# Fitting a nanobody to UPF0102 protein J6I62_03425

A phenylalanine projects from a helix of UPF0102 protein J6I62_03425, from Bacillota, and three side chains of the starting nanobody gathered around it. Every structure here was modeled, so each effect on binding is a prediction rather than a measurement.

Target sequence: MAKKKLGRDGESVAASFLKEKGYIILERNFAYRRGEIDIIAKLGKTLHFVEVKTRKSTLYGTPAMTVTTLKQQKIFNTAAYYLQKNGILNSPCSFDVIELFKFPDGRFAVNHIENAFEG

Starting nanobody: QVQLVESGGGSVQAGGSLRLSCAASGRTFSLADMAWFRQAPGKERENVAVIVSSNLRTYYAESVKGRFTISRDNAKNTVYLQMNSLKPEDTAVYYCAALLIVGETPEVTILEFYWGQGTQVTVSS

Co-folded model of the target and the binder:
Amino acid sequence: MAKKKLGRDGESVAASFLKEKGYIILERNFAYRRGEIDIIAKLGKTLHFVEVKTRKSTLYGTPAMTVTTLKQQKIFNTAAYYLQKNGILNSPCSFDVIELFKFPDGRFAVNHIENAFEG
Amino acid sequence: QVQLVESGGGSVQAGGSLRLSCAASGRTFSLADMAWFRQAPGKERENVAVIVSSNLRTYYAESVKGRFTISRDNAKNTVYLQMNSLKPEDTAVYYCAALLIVGETPEVTILEFYWGQGTQVTVSS
Repeated sequence: MAKKKLGRDGESVAASFLKEKGYIILERNFAYRRGEIDIIAKLGKTLHFVEVKTRKSTLYGTPAMTVTTLKQQKIFNTAAYYLQKNGILNSPCSFDVIELFKFPDGRFAVNHIENAFEG
Repeated sequence: QVQLVESGGGSVQAGGSLRLSCAASGRTFSLADMAWFRQAPGKERENVAVIVSSNLRTYYAESVKGRFTISRDNAKNTVYLQMNSLKPEDTAVYYCAALLIVGETPEVTILEFYWGQGTQVTVSS
């Protein structure tokens, strides 16, 4: 099987980063209707709904990409479905962005922005 | 964990110089790649300079090459940015950043950004 696409390679890196920080990965690429959440993870009592954005970098460069209002709405709807489907009533939720910078030498640098947007 | 504190910002006329300092505490400074970023009002944060921990190689954004110099003093846990020939376009909040290894696999090394609070640099015409 061919290697994952660049964006999906970045998703696996983000999942590994979260595991190293003590998160439990619950879902990847969880979809509902026209929305998708890249990673659903748990740390303590809090559920983290994570959008992963990957960029190439020739120098430790940014720009940080914002999540559009339309994309935020799709994420909110998909998260609500996940909570309903799994009978989750009382867990705190966080909507996170993970920015990944892929360097030419193959290293990835991670910037994890917890609570990047609110519904 | 890692705390980064920038200093040395201020106001200067075009053509002038400033030296920024970033003092690091916490986890081992000597293992971290160190960088300076800047963010002008209404613009995205951009990388200005990097100094690699393992071989001390330096990298610069094209817009500052020849004018800015990054250096580090591991004995003092401090990284510096010497900024010469300053232009109004250099006006920004300057952030120190550290990159430390979080995990490695045979296929990939994963680093995490740690950020300072920023220091304002203002260059007037």

Numbering is sequential along each chain, with no antibody scheme applied.

That phenylalanine, the target's F17, met V102, I110 and E112 of the binder's CDR3. The same loop paired its backbone with the target strand at F108 and V110, while binder framework and CDR2 residues rested against the target's L59 and Y60. This design was the first lead.

## 1. D33L/V102Y/L111N

D33L/V102Y/L111N was predicted to impair binding severely, and gave no reliable pose. Leucine could not reproduce D33's salt bridge to target R107 or its hydrogen bond to Y60. Tyrosine added bulk where V102 had met target F17 and E20, and asparagine put a polar group where L111 had lain against R107 and A109. Any of these could have been responsible.

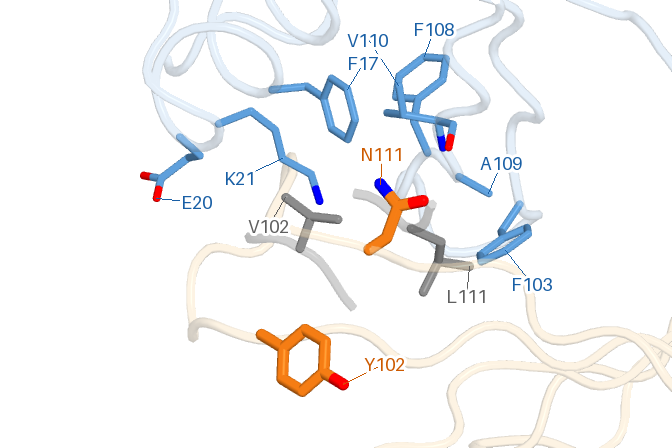
L111N and V102Y near target F17, E20, F108 and A109, with old side chains gray, new ones orange and target residues blue. Throughout, dashed lines are the polar contacts of just the one model drawn; the text counts only contacts that most of the models share.

## 2. Y59S/L99W/V108I

With Y59S/L99W/V108I, the nanobody was far less likely to bind, by the model. No dependable pose emerged. Serine removed the ring that had touched target L59, and tryptophan may have crowded the space L99 occupied against target Y60 and A109. V108I added just one carbon beside target F108.

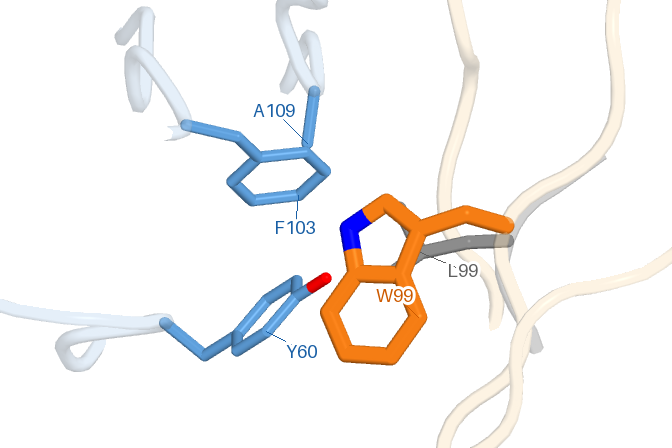
L99W with target Y60, F103 and A109.

## 3. Y59I/L99I/T109R

Y59I/L99I/T109R made a much poorer predicted binder, again without a settled placement. Binder T109 had rested against target R107, so an arginine there may have brought two positive charges together. The two isoleucines also reshaped side chains that had met target L59, Y60 and A109, leaving the cause open.

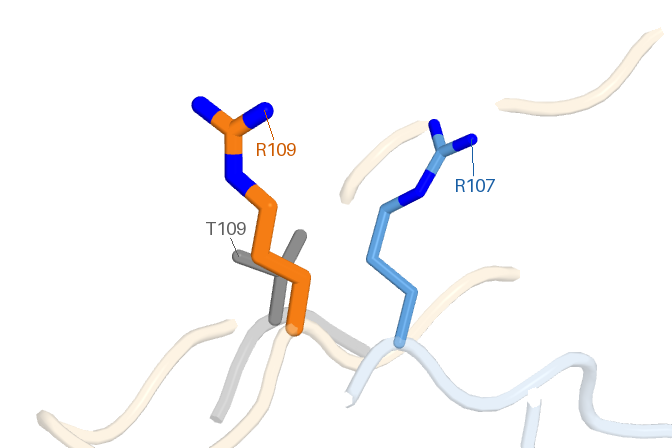
T109R beside target R107.

## 4. L99M/V108I/F113I

L99M/V108I/F113I was predicted to improve binding and became the current lead. The pose shifted, with flexible M99 meeting target F103 in place of Y60 and A109. Binder I108 still touched target F108. I113 kept the contacts with target F101 and A109 and the backbone bond to V110, while trading packing on N111 for V110.

Elsewhere, binder F37 reached target F101, V50 moved from target L59 to F103, and T109 gained a backbone bond to G106. D33 lost its hydrogen bond to target Y60. Closer hydrophobic packing around the two target phenylalanines may explain the gain, though no single substitution can be credited.

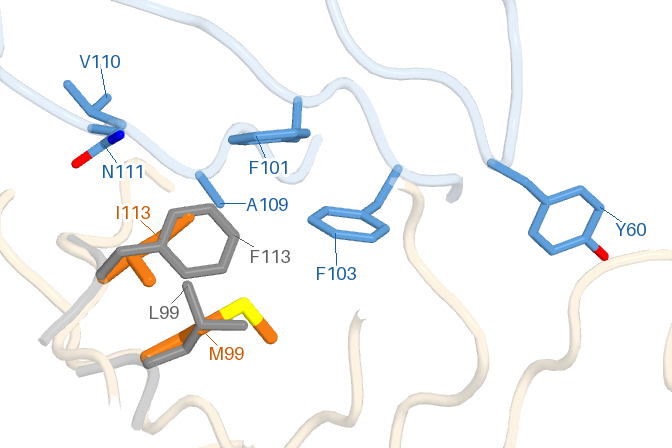
F113I and L99M with target Y60, F101, F103, A109, V110 and N111.

## 5. E104D

On its own, E104D was computed to be unfavorable. Neither side chain made steady contact with the target, but binder T109 lost its backbone bond to target G106. The shorter acid may have altered the shape of CDR3; direct contacts offered no explanation.

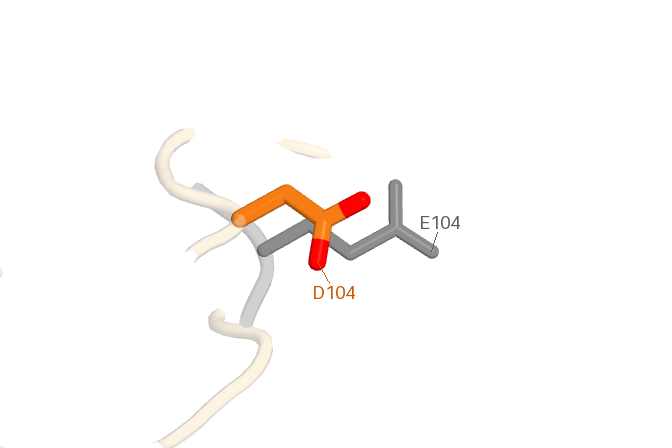
E104D, with no target residue close enough to draw.

## 6. E112L

E112L was predicted to diminish binding sharply, and the model could no longer place the nanobody with confidence. The glutamate had both packed against target F17 and formed a salt bridge with K21. Leucine could supply a nonpolar surface but no charge, which suggests that the pairing with lysine mattered.

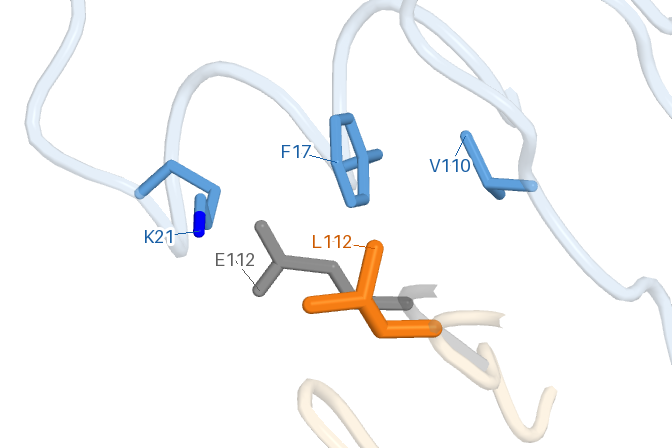
E112L near target F17, K21 and V110.

## 7. V50G/T109N/I113E

The model rated V50G/T109N/I113E far less likely to bind and found no trustworthy pose. Glycine removed the side chain touching target F103, and asparagine replaced a strand-friendly threonine in the paired backbone. Glutamate brought a charge to where I113 had nestled against target F101, A109 and V110. Each was a plausible liability.

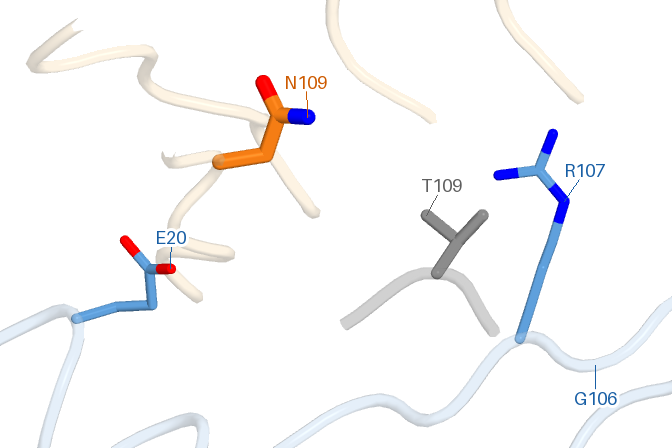
T109N laid onto the earlier design's pose, with target E20, G106 and R107.

## 8. V50W/E107H/L111W

V50W/E107H/L111W was computed to be strongly unfavorable. Its pose was too uncertain to read. Binder V50 had fitted against target F103, and L111 against R107 and A109, so two tryptophans may have been more than those spaces could hold. Binder E107 had only grazed target G106.

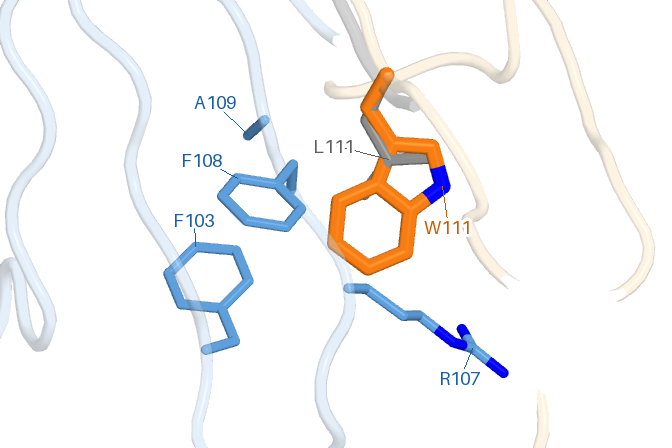
L111W with target F103, R107, F108 and A109.

## 9. L111A

L111A alone produced a far poorer predicted binder. Alanine kept the backbone bonds to target F108 and V110 but lost the packing against R107 and A109. Binder M99 picked up target A109, while contacts with target A64, G106 and S16 disappeared. Strand pairing was evidently not enough, and the leucine side chain appeared to help seat the loop.

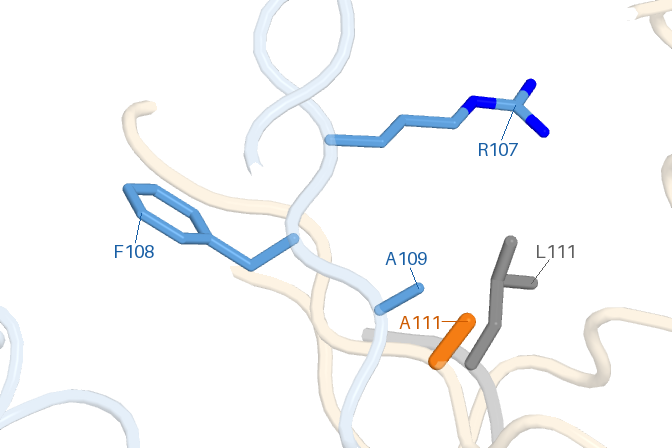
L111A with target R107, F108 and A109.

## 10. S53R

S53R was predicted to boost binding, and this candidate took over as the current lead. Neither serine nor arginine at this CDR2 position touched the target consistently, so the contacts did not account for the gain.

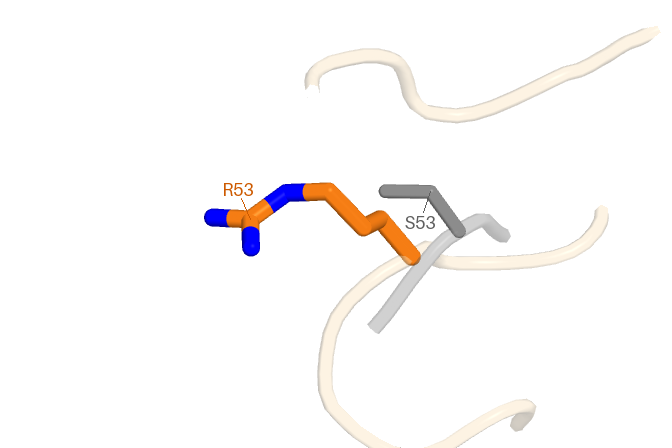
S53R, with no target residue within drawing range.

## 11. L31R/Y59I/G103L

L31R/Y59I/G103L gave a better predicted binder and was carried forward as the current lead. Binder G103 had hardly reached target E20, whereas leucine packed against it. In the previous lead, Y59 had touched target P104 and hydrogen-bonded to D105; isoleucine kept only the proline contact. Position 31, in CDR1, had no steady partner before or after.

The binder's framework also engaged a target loop, with G42 and E44 forming backbone bonds to A64 and T62, and K43 touching G61. These additions may have outweighed the losses, which included the bond from binder T109 to target G106.

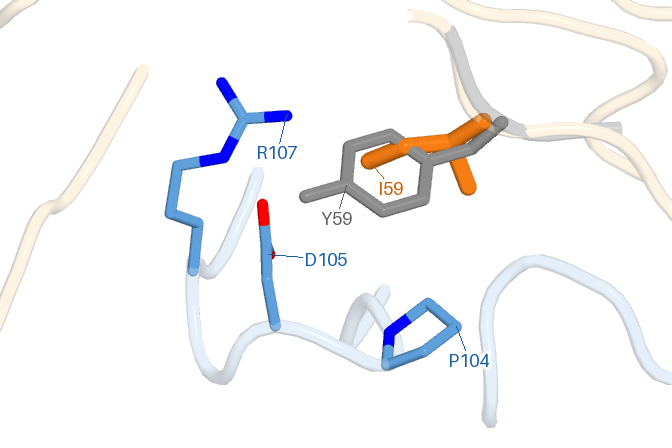
Y59I with target P104, D105 and R107.

## 12. V50I/V102T/L111I

Despite its conservative chemistry, V50I/V102T/L111I was predicted to impair binding greatly. Binder I50 only brushed target F103, and T102 kept F17 but lost E20. I111 retained its backbone bonds and target A109 while exchanging R107 for F103. The pose shifted, and the framework lost contacts with target F101, A64 and G61, suggesting that small changes of shape could unseat distant parts of the interface.

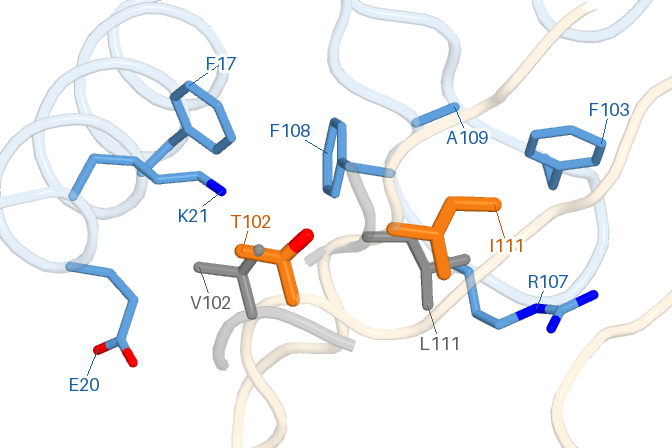
L111I and V102T near target F17, E20, F103, R107 and A109.

## 13. V50G/R57L/T109N

V50G/R57L/T109N left the nanobody much less likely to bind, by the model. Glycine lost target F103. Leucine gave up binder R57's salt bridge to target D105, although it also removed a positive charge near target R107. N109 preserved the threonine's contacts, which pointed tentatively toward the other two substitutions. The pose moved, and the framework again let go of target F101, A64 and G61.

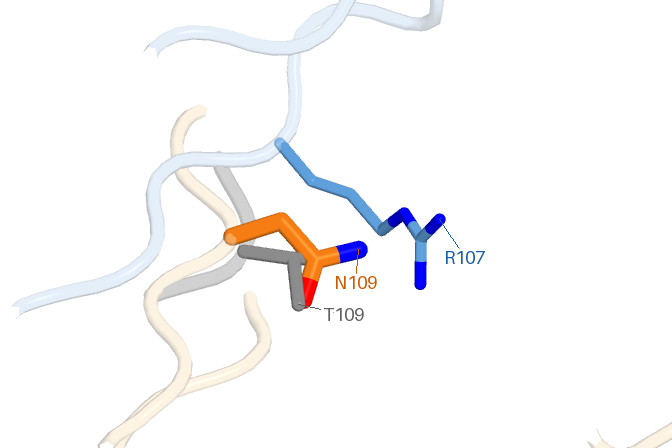
T109N next to target R107.

## 14. I59Y/L103A/T105S

I59Y/L103A/T105S was computed to be unfavorable. The restored tyrosine touched target L59 as well as P104, binder A103 still reached target E20, and position 105 remained without a steady partner. The losses lay in the framework, which gave up packing on target G61 and backbone bonds to T62 and S57. Reversing or trimming two substitutions from candidate 11 may have loosened that region indirectly.

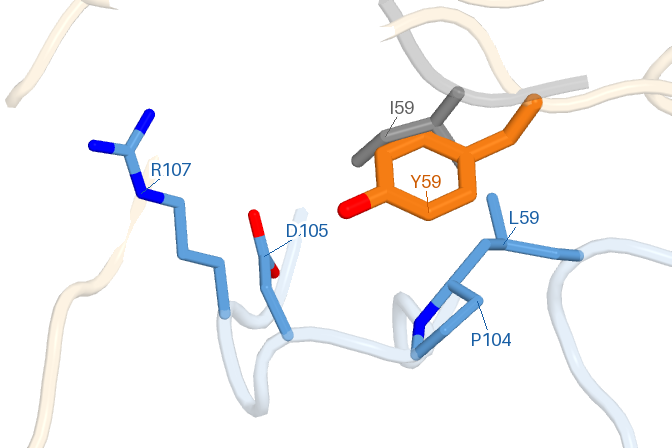
I59Y with target L59, P104, D105 and R107.

## 15. D33E/I108L/E112D

D33E/I108L/E112D was a poorer predicted binder, even though all three positions kept their partners. Binder E33 paired with target R107, L108 touched F108, and D112 held both F17 and K21. However, binder L111 lost packing on target R107, and E44 on T62. Side-chain length and shape may have mattered even with the charges preserved.

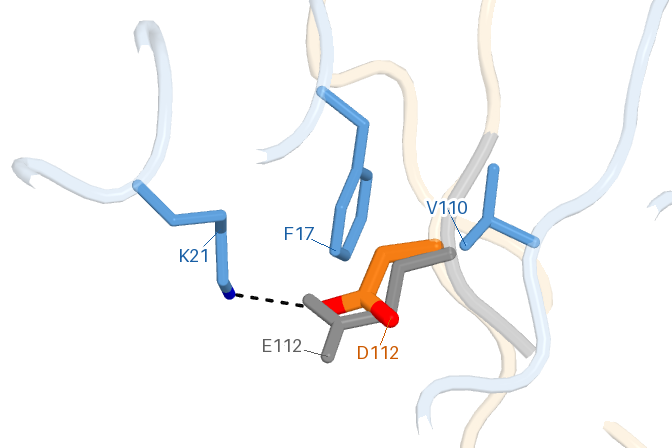
E112D near target F17, K21 and V110.

## 16. V102E/T105S/L111S

The substitutions V102E/T105S/L111S were predicted to diminish binding. Binder E102 kept target F17 and lost E20, but gained a salt bridge to K21, while position 105 still made no steady contact. Like alanine earlier, S111 retained the backbone bonds without packing on target R107 or A109. The drop was smaller than for L111A, perhaps because the new salt bridge partly compensated, though the leads also differed.

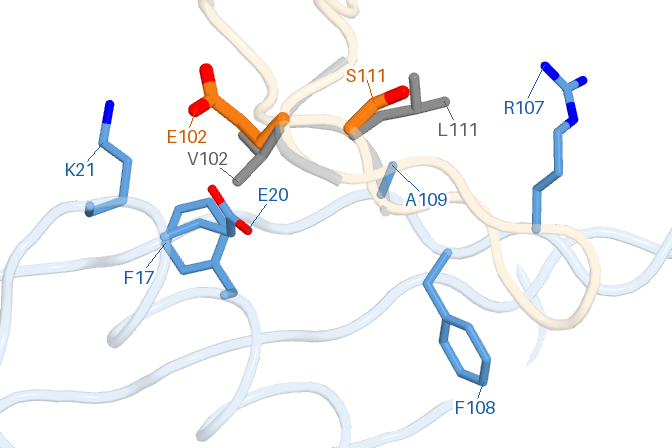
L111S and V102E near target F17, E20, K21, R107, F108 and A109.

## The resulting design

Candidate 11 was the best overall, a far better predicted binder than the start, with a confidently modeled interface. It carried L31R/S53R/Y59I/L99M/V108I/G103L/F113I.

Final nanobody: QVQLVESGGGSVQAGGSLRLSCAASGRTFSRADMAWFRQAPGKERENVAVIVRSNLRTIYAESVKGRFTISRDNAKNTVYLQMNSLKPEDTAVYYCAAMLIVLETPEITILEIYWGQGTQVTVSS

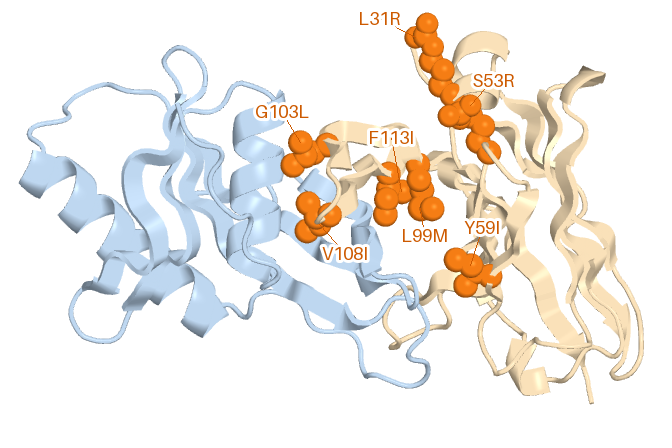
The whole final complex, with the target pale blue, the binder pale orange and side chains that differ from the start as orange spheres.

## What this target wants

The predictions favor a CDR3 whose backbone, at binder positions 109, 111 and 113, pairs with target F108 and V110. Single substitutions gave the clearest evidence for two side chains: a leucine at binder 111 to pack against target R107 and A109, and an acid at 112, preferably glutamate, to reach K21 across F17.

Around that core, the favored design used moderately sized hydrophobic residues. Binder V102 and I110 covered target F17, F37 and I113 met F101, and V50 and M99 met F103. Binder D33 and R57 supplied complementary charges to target R107 and D105, and the framework bonded to the target loop at S57, T62 and A64. Support for these positions came from modeled contacts and grouped substitutions, so it is less certain.

The predictions argue against shrinking binder L111 or removing the charge at 112. More tentatively, they disfavor tryptophan at 50, 99 or 111, glycine at 50, arginine at 109 and an acid at 113. Positions away from the target also deserve attention, since S53R and E104D each changed predicted binding without a steady contact of their own.